Designing a nanobody against OsmC

The target is the bacterial osmotically inducible protein OsmC: MVEIDIRYEGGLHTGARHGPSAATLETDAPRDNEGRGEAFSPTDLLATALGSCMLTVMGIVARRHEWPLEGATAHVEKHMVADPVRRVGRLVVRFEMPSGISEEARKVLERTAHTCPVKESLHPDTRVETTFHWSS

The starting nanobody, numbered sequentially along the chain: EVQLVESGGGLVQAGGSLRLSCAASGFTFGIILEGWYRQAPGKQRVVVASIFAAGFTLYANSVKGRFTISRDNAKNTVYLQMNSLKPEDTAVYYCARDEFGDSITLDSWGQGTQVTVSS

Co-folded model of the target and the binder:
């Protein structure tokens, strides 16, 4: 169980504190929702959580097998839908993957990314699309 | 916290078979990877077989075709079926599990079970 404290600080801005670590983050509503657009929006955090979660589960597997995953990056596109309700409709994740990982290991890592808990927690109609670019 | 207990080791003649079990007790988060490792006297602990939540299995070249890793989700138990055993398979066998859960990443090890293969 993890506790997170969130405070409305006015101007459609929030501050959050992670109980276990005392780490903090802030959000703004996006500009098209009358926010300042100067920080991540709440749905931007959802998209960020997906990219981070996929890299993390790949990292756990890579660490155990000593596959050199350091330097891998994720670029995430968030696409909203309005029907039947406003929600995240599609998340596109493009990975830049390092060299030195065998074809067998690549298949394991790509499949492992899709087992991450954030993906499993998304609305069932949210499409998650991944592409992987492997450096030799 | 998860506790892993290996069982099923013993003394067996070359060409024989053994089945190792790794029973997990305690609360289980999201399992990413489970595996069997072995350590011969004076040697490093090395991976023998892995089973991934993604549905893949991997084996060390020295055991391919002879060993099979499997998981029984209902019993929270991982098995290693070892066939056509050789004296070179003599080692302490350990199971390990990696989990990614709510607030923690866990890497758990059992105490090990001895496998001895005589010629």
């Amino acid at each position: 169980m993890v506790e997170i404290d969130i405070r409305y600080e006015g101007g459609l801005h929030t501050g959050a504190r992670h109980g276990p670590s005392a780490a903090t983050l802030e959000t703004d509503a996006p500009r098209d929702n009358e926010g300042r657009g100067e920080a991540f929006s709440p749905t931007d955090l959802l998209a960020t959580a997906l990219g981070s979660c996929m890299l993390t589960v790949m990292g756990i597997v890579a660490r155990r097998h000593e596959w050199p995953l350091e330097g891998a990056t994720a670029h995430v596109e968030k696409h909203m839908v309005a029907d039947p309700v406003r929600r995240v409709g599609r998340l596109v994740v493009r990975f830049e993957m390092p060299s030195g990982i065998s074809e067998e290991a690549r298949k394991v890592l790509e499949r492992t990314a899709h087992t991450c808990p954030v993906k499993e927690s998304l609305h069932p109609d949210t499409r998650v699309e991944t592409t992987f670019h492997w450096s030799s | 916290e998860v506790q892993l207990v290996e069982s099923g080791g013993g003394l067996v003649q070359a060409g024989g078979s053994l089945r190792l079990s790794c029973a997990a007790s305690g609360f289980t988060f999201g399992i990413i990877l489970e595996g069997w490792y072995r350590q011969a006297p004076g040697k490093q602990r090395v991976v023998v077989a892995s089973i991934f939540a993604a549905g893949f299995t991997l084996y060390a070249n020295s055991v391919k075709g002879r060993f099979t890793i499997s998981r029984d989700n209902a019993k929270n138990t991982v098995y290693l079926q070892m066939n056509s055993l050789k004296p070179e398979d003599t080692a302490v066998y350990y199971c390990a599990r990696d989990e990614f859960g709510d607030s923690i990443t866990l890497d758990s090890w059992g105490q090990g079970t001895q496998v001895t293969v005589s010629s």

Every structure and binding outcome here is computed, not measured.

The first variant swaps binder phenylalanine 56 to histidine, replacing a CDR2 ring that rests against target Lys107, Val108 and Arg111. If this swap is introduced, binding is predicted to weaken. No reliable pose emerges, so contacts cannot explain the loss. The starting design remains the current lead.

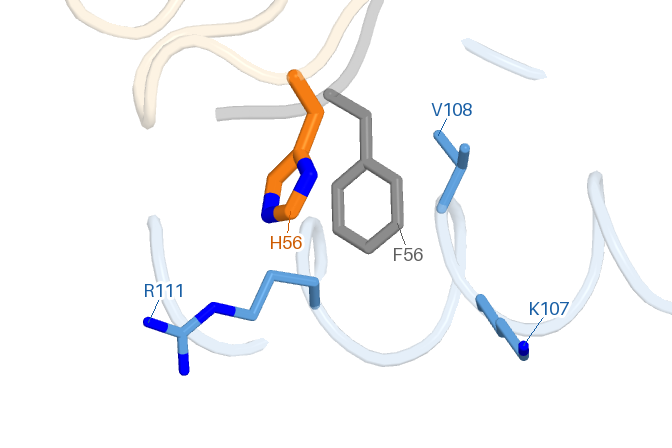
Phenylalanine 56 (gray) to histidine (orange), laid onto the earlier pose beside target Lys107, Val108 and Arg111 (blue). Here and below, any dashes link polar atoms that lie close in one sampled model; the description keeps to bonds found in a majority of the models.

The next variant combines glycine 30 to tyrosine and leucine 33 to glutamate in CDR1 with glycine 101 to aspartate in CDR3. Leu33 touches target Arg64, while neither glycine has a steady partner. Predicted affinity after these swaps is improved, and all three are kept. Tyr30 lies against target Thr115 and Pro117 and hydrogen bonds to the Thr115 backbone, Glu33 hydrogen bonds to target His65, and Asp101 stays free. In the framework, Tyr37 gains a hydrogen bond to target Arg64 and Lys64 a salt bridge to target Glu104, though binder Ser50 loses its bond to His65. The new contacts plausibly help, but no single swap can be credited.

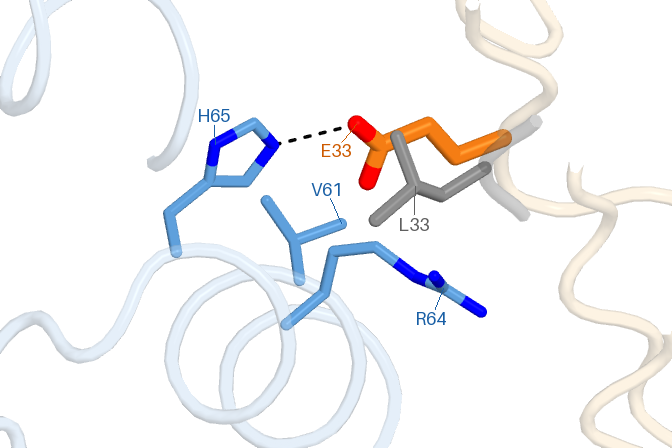
Leucine 33 to glutamate, with target Val61, Arg64 and His65.

Tyrosine 30 to serine comes with two CDR3 swaps, aspartate 98 to glutamate and threonine 105 to serine. Tyr30 covers target Thr115 and Pro117. Asp98 and Thr105 both touch target Ile60, and bond to its neighbors Arg64 and Arg63, respectively. This variant underperforms the current lead in modelled binding and is dropped. Ser105 keeps the threonine's contacts and Glu98 reaches both arginines, but Ser30 holds nothing. The missing ring may contribute to the loss.

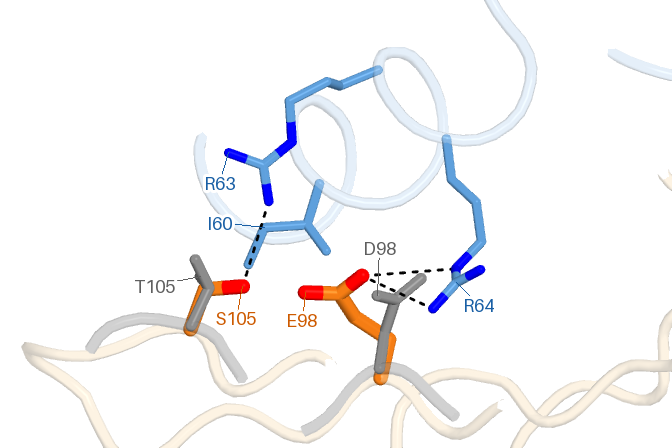
Aspartate 98 to glutamate and threonine 105 to serine, with target Ile60, Arg63 and Arg64.

Aspartate 98 to glutamate now comes alone, lengthening the acid beside target Ile60 and Arg64. Given this swap, the variant is expected to fall short of the current lead. Glu98 adds a salt bridge to target Arg63, but binder Tyr37 no longer leans on target Arg64, nor binder Phe100 on target Val57. The extra length probably disturbs the surrounding fit.

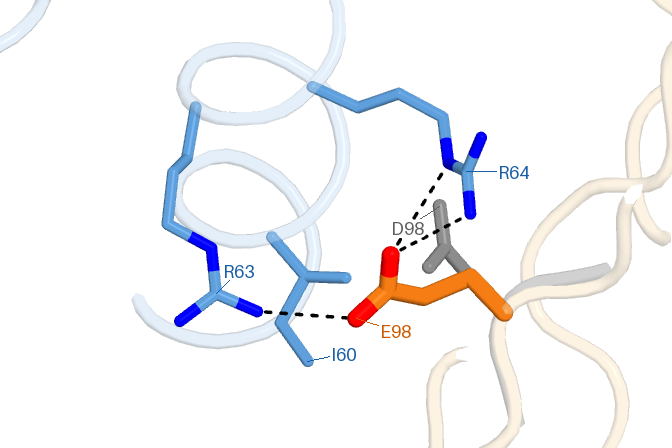
Aspartate 98 to glutamate, with target Ile60, Arg63 and Arg64.

Threonine 105 to glycine removes a binder side chain that touches target Ile60 and hydrogen bonds to target Arg63. Computed engagement of the target persists about unchanged, and the lead keeps threonine. Gly105 only grazes Ile60, suggesting that the threonine's contacts contribute little.

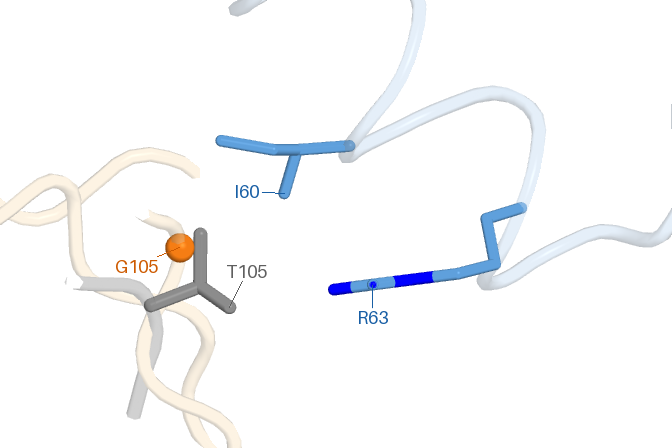
Threonine 105 to glycine, with target Ile60 and Arg63.

In CDR2, phenylalanine 52 to isoleucine replaces a ring seated on target Val61 and Val108. The predicted binding call is a large loss. The variant cannot be placed confidently on the target. A smaller, branched side chain may be unable to cover the valines as the flat ring does.

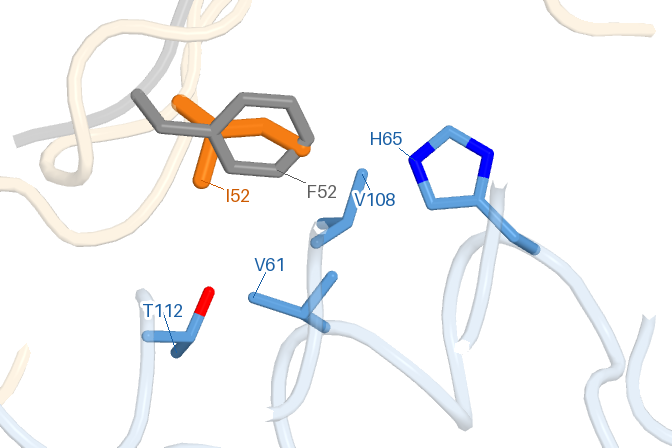
Phenylalanine 52 to isoleucine, with target Val61, His65, Val108 and Thr112.

Glutamate 34 to aspartate in CDR1 is paired with phenylalanine 56 to histidine. Glu34 has no lasting target contact, and Phe56 now touches target Val108 and Arg111. If both are introduced, binding is predicted to improve, so this variant becomes the current lead. His56 keeps both partners, Asp34 has none, and binder Asp102 gains contact with target Val2. Since histidine alone fares worse in the starting design, the gain may come from Asp34 or depend on the swaps already kept.

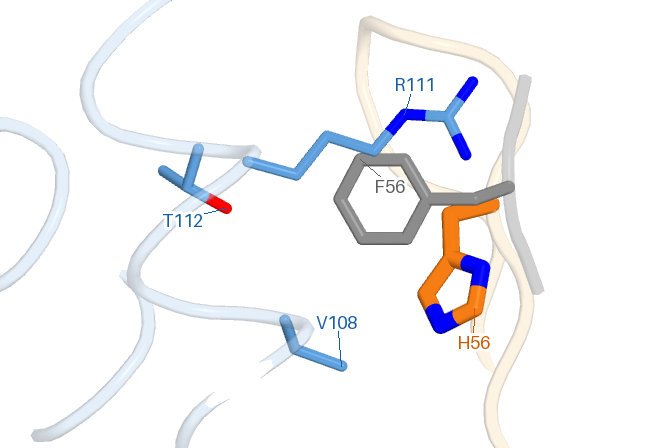
Phenylalanine 56 to histidine, with target Val108, Arg111 and Thr112.

Isoleucine 104 to proline alters a CDR3 residue with no steady target partner. The binder carrying it outperforms the current lead in predicted binding and takes its place. Pro104 has no partner either, so contacts do not explain the gain. Proline restricts the backbone and may steady the loop.

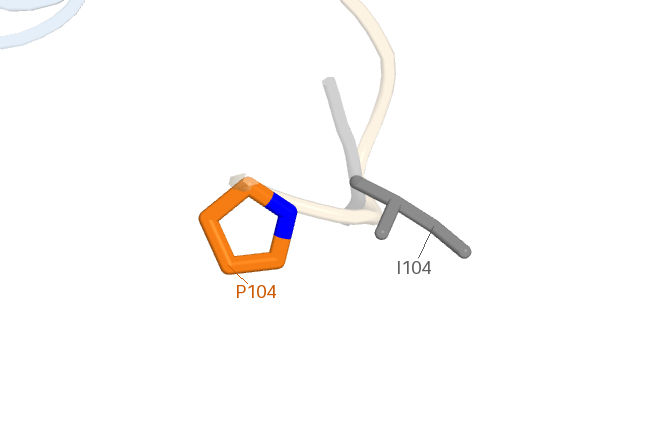
Isoleucine 104 to proline, with no target residue close enough to draw.

Alanine 96 to glutamine enlarges a residue at the base of CDR3 that just brushes target Arg64. Given this swap, the variant is expected to roughly equal the current lead, and it is not kept. Gln96 also only brushes Arg64. Binder His56 gains a hydrogen bond to the target Val108 backbone while binder Tyr37 lets go of Arg64, changes that may cancel.

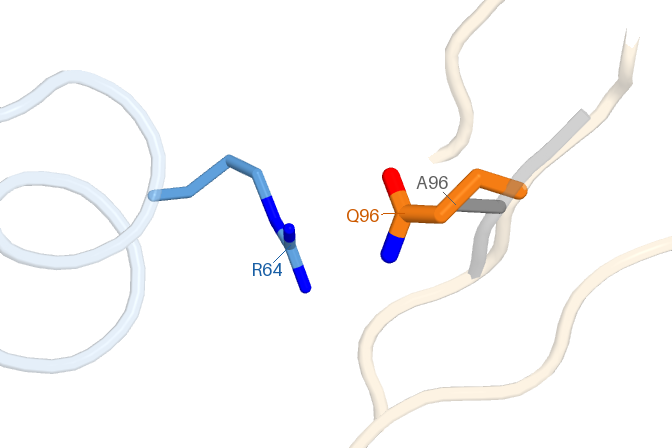
Alanine 96 to glutamine, with target Arg64.

Phenylalanine 52 to methionine revisits the binder ring on target Val61 and Val108. Modelled engagement of the target wanes sharply. Met52 touches both valines and target His65. Binder Asp107 gains a salt bridge to target Arg63, while binder Lys64 loses its bridge to target Glu104. A flexible chain seems a poor substitute for a rigid ring, even when it reaches the same partners.

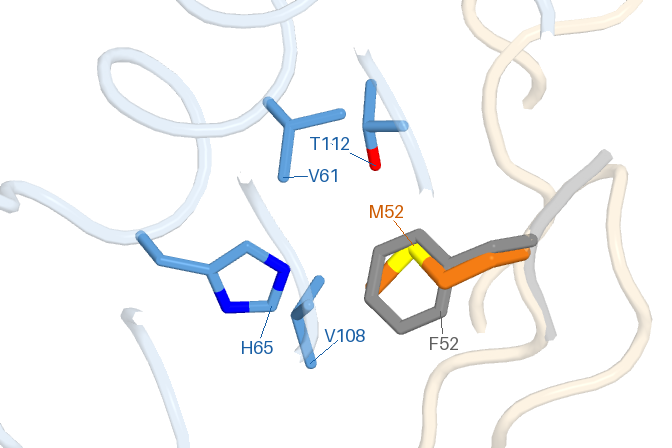
Phenylalanine 52 to methionine, with target Val61, His65, Val108 and Thr112.

The next variant takes binder glutamate 33 to phenylalanine and histidine 56 to phenylalanine. Glu33 hydrogen bonds to target His65, and His56 lies against target Val108 and Arg111. The computed binding call is a large loss. Phe56 keeps the same partners. Phe33 touches target Arg64 and His65 but cannot make the glutamate's bond, and binder Tyr37 shifts its hydrogen bond from the Arg64 side chain to the backbone. Disruption of this polar cluster is a plausible cause, though neither swap is isolated.

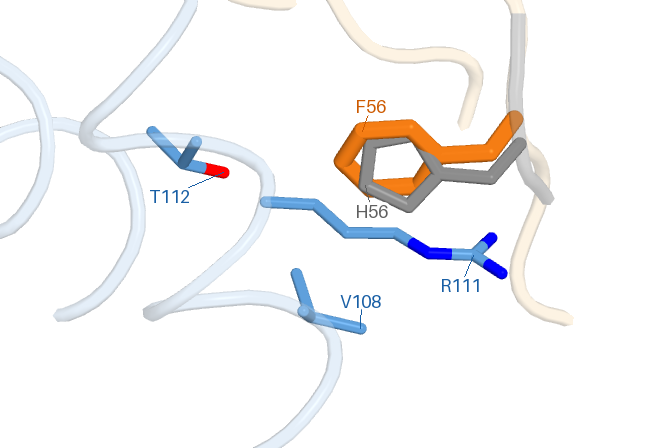
Histidine 56 to phenylalanine, with target Val108, Arg111 and Thr112.

Aspartate 98 to tyrosine replaces the binder acid that touches target Ile60 and pairs with target Arg64. If it is introduced, binding is predicted to weaken greatly. Tyr98 rests on Arg64 without a salt bridge and leaves Ile60, and binder Ile32 comes off target Val57. Together with the glutamate result, this suggests that both charge and short length matter.

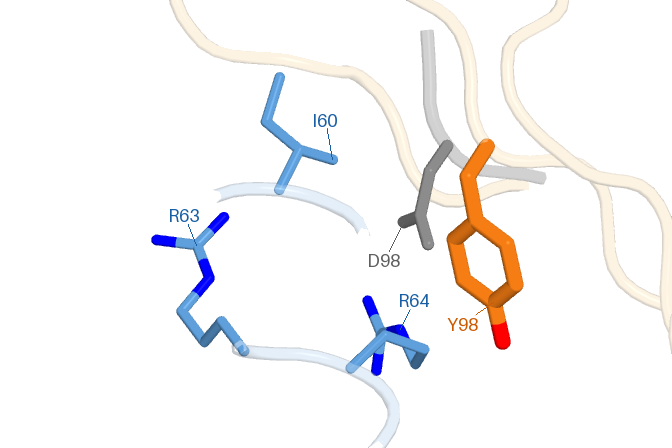
Aspartate 98 to tyrosine, with target Ile60, Arg63 and Arg64.

Phenylalanine 29 to glycine removes a CDR1 ring with no consistent target contact. Predicted affinity after the swap is improved, and it joins the current lead. Gly29 makes no steady contact either, leaving the gain unexplained. Added backbone freedom might help neighboring Tyr30 settle.

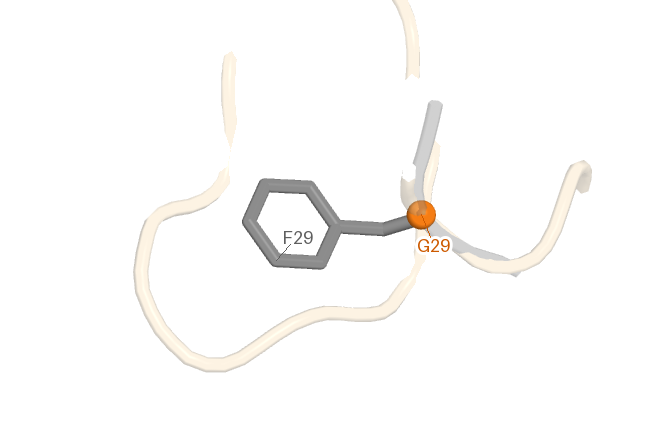
Phenylalanine 29 to glycine, with no target residue near enough to draw.

Phenylalanine 52 to methionine is repeated on this lead, where the ring still covers target Val61 and Val108. The variant underperforms the current lead by a wide margin in modelled binding. Met52 retains both valines and binder Leu58 also reaches Val108, so the loss again seems to reflect side chain shape.

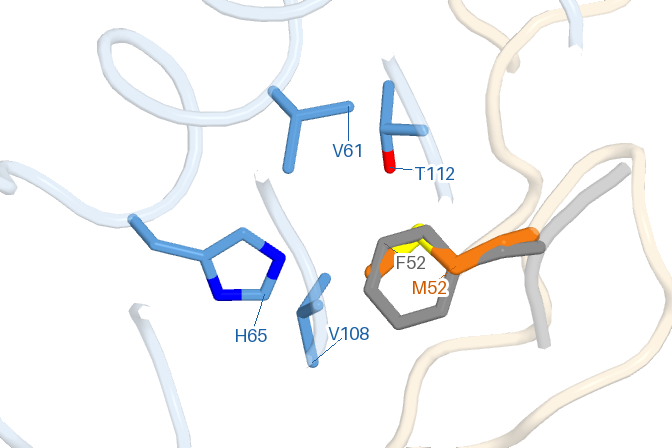
Phenylalanine 52 to methionine, beside target Val61, His65, Val108 and Thr112.

Glutamate 33 to serine comes with phenylalanine 100 to leucine and leucine 106 to tyrosine, both in CDR3. Glu33 bonds to target His65, Phe100 spans target Cys53, Thr56, Val57, Ile60 and Pro117, and Leu106 has no steady partner. Given these swaps, the variant is expected to fall short of the current lead. Leu100 keeps only Ile60 and Pro117, and neither Ser33 nor Tyr106 holds the target. Reduced nonpolar coverage and the lost hydrogen bond could each contribute.

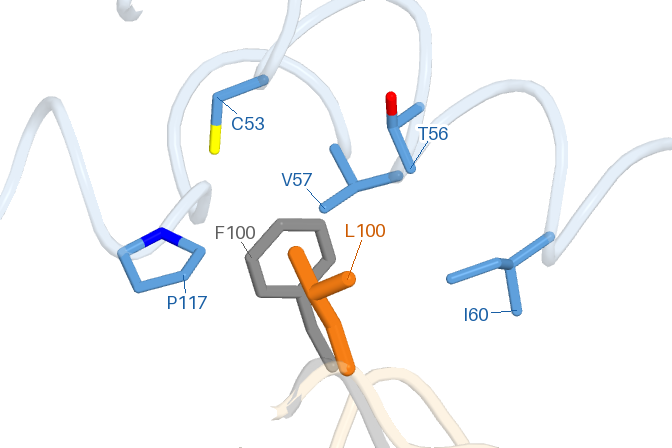
Phenylalanine 100 to leucine, with target Cys53, Thr56, Val57, Ile60 and Pro117.

The best design carries Gly29, Tyr30, Glu33, Asp34, His56, Asp101 and Pro104. It has a confidently modelled interface and is predicted to bind far better than the start.

Its sequence: EVQLVESGGGLVQAGGSLRLSCAASGFTGYIIEDGWYRQAPGKQRVVVASIFAAGHTLYANSVKGRFTISRDNAKNTVYLQMNSLKPEDTAVYYCARDEFDDSPTLDSWGQGTQVTVSS

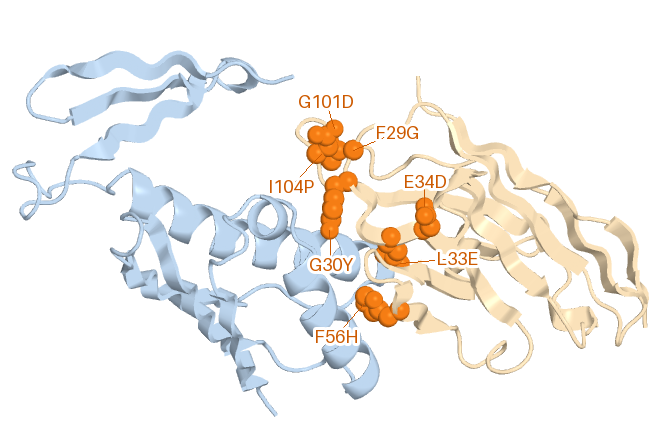
The final complex, with the target pale blue, the binder pale orange and side chains that differ from the start as orange spheres.

Against OsmC, the predictions favor aromatic rings on the nonpolar patches of a mostly helical surface, with polar partners alongside. The clearest preferences are for binder Phe52 on target Val61 and Val108, and for the short acid Asp98 at target Arg64. Combined swaps give less direct support to Phe100 around target Val57 and Ile60, Tyr30 at target Thr115 and Pro117, and Glu33 at target His65. Binder Ile32, Tyr37, Leu58 and Lys64 add contacts but are untested.

Away from the target, the predictions favor glycine at binder position 29 and proline at 104. Positions 96 and 105 tolerate the single swaps tried, and histidine at 56 appears to depend on context. The predictions argue against isoleucine or methionine at 52, against a longer or aromatic residue at 98, and against assuming that an extra salt bridge makes a better binder.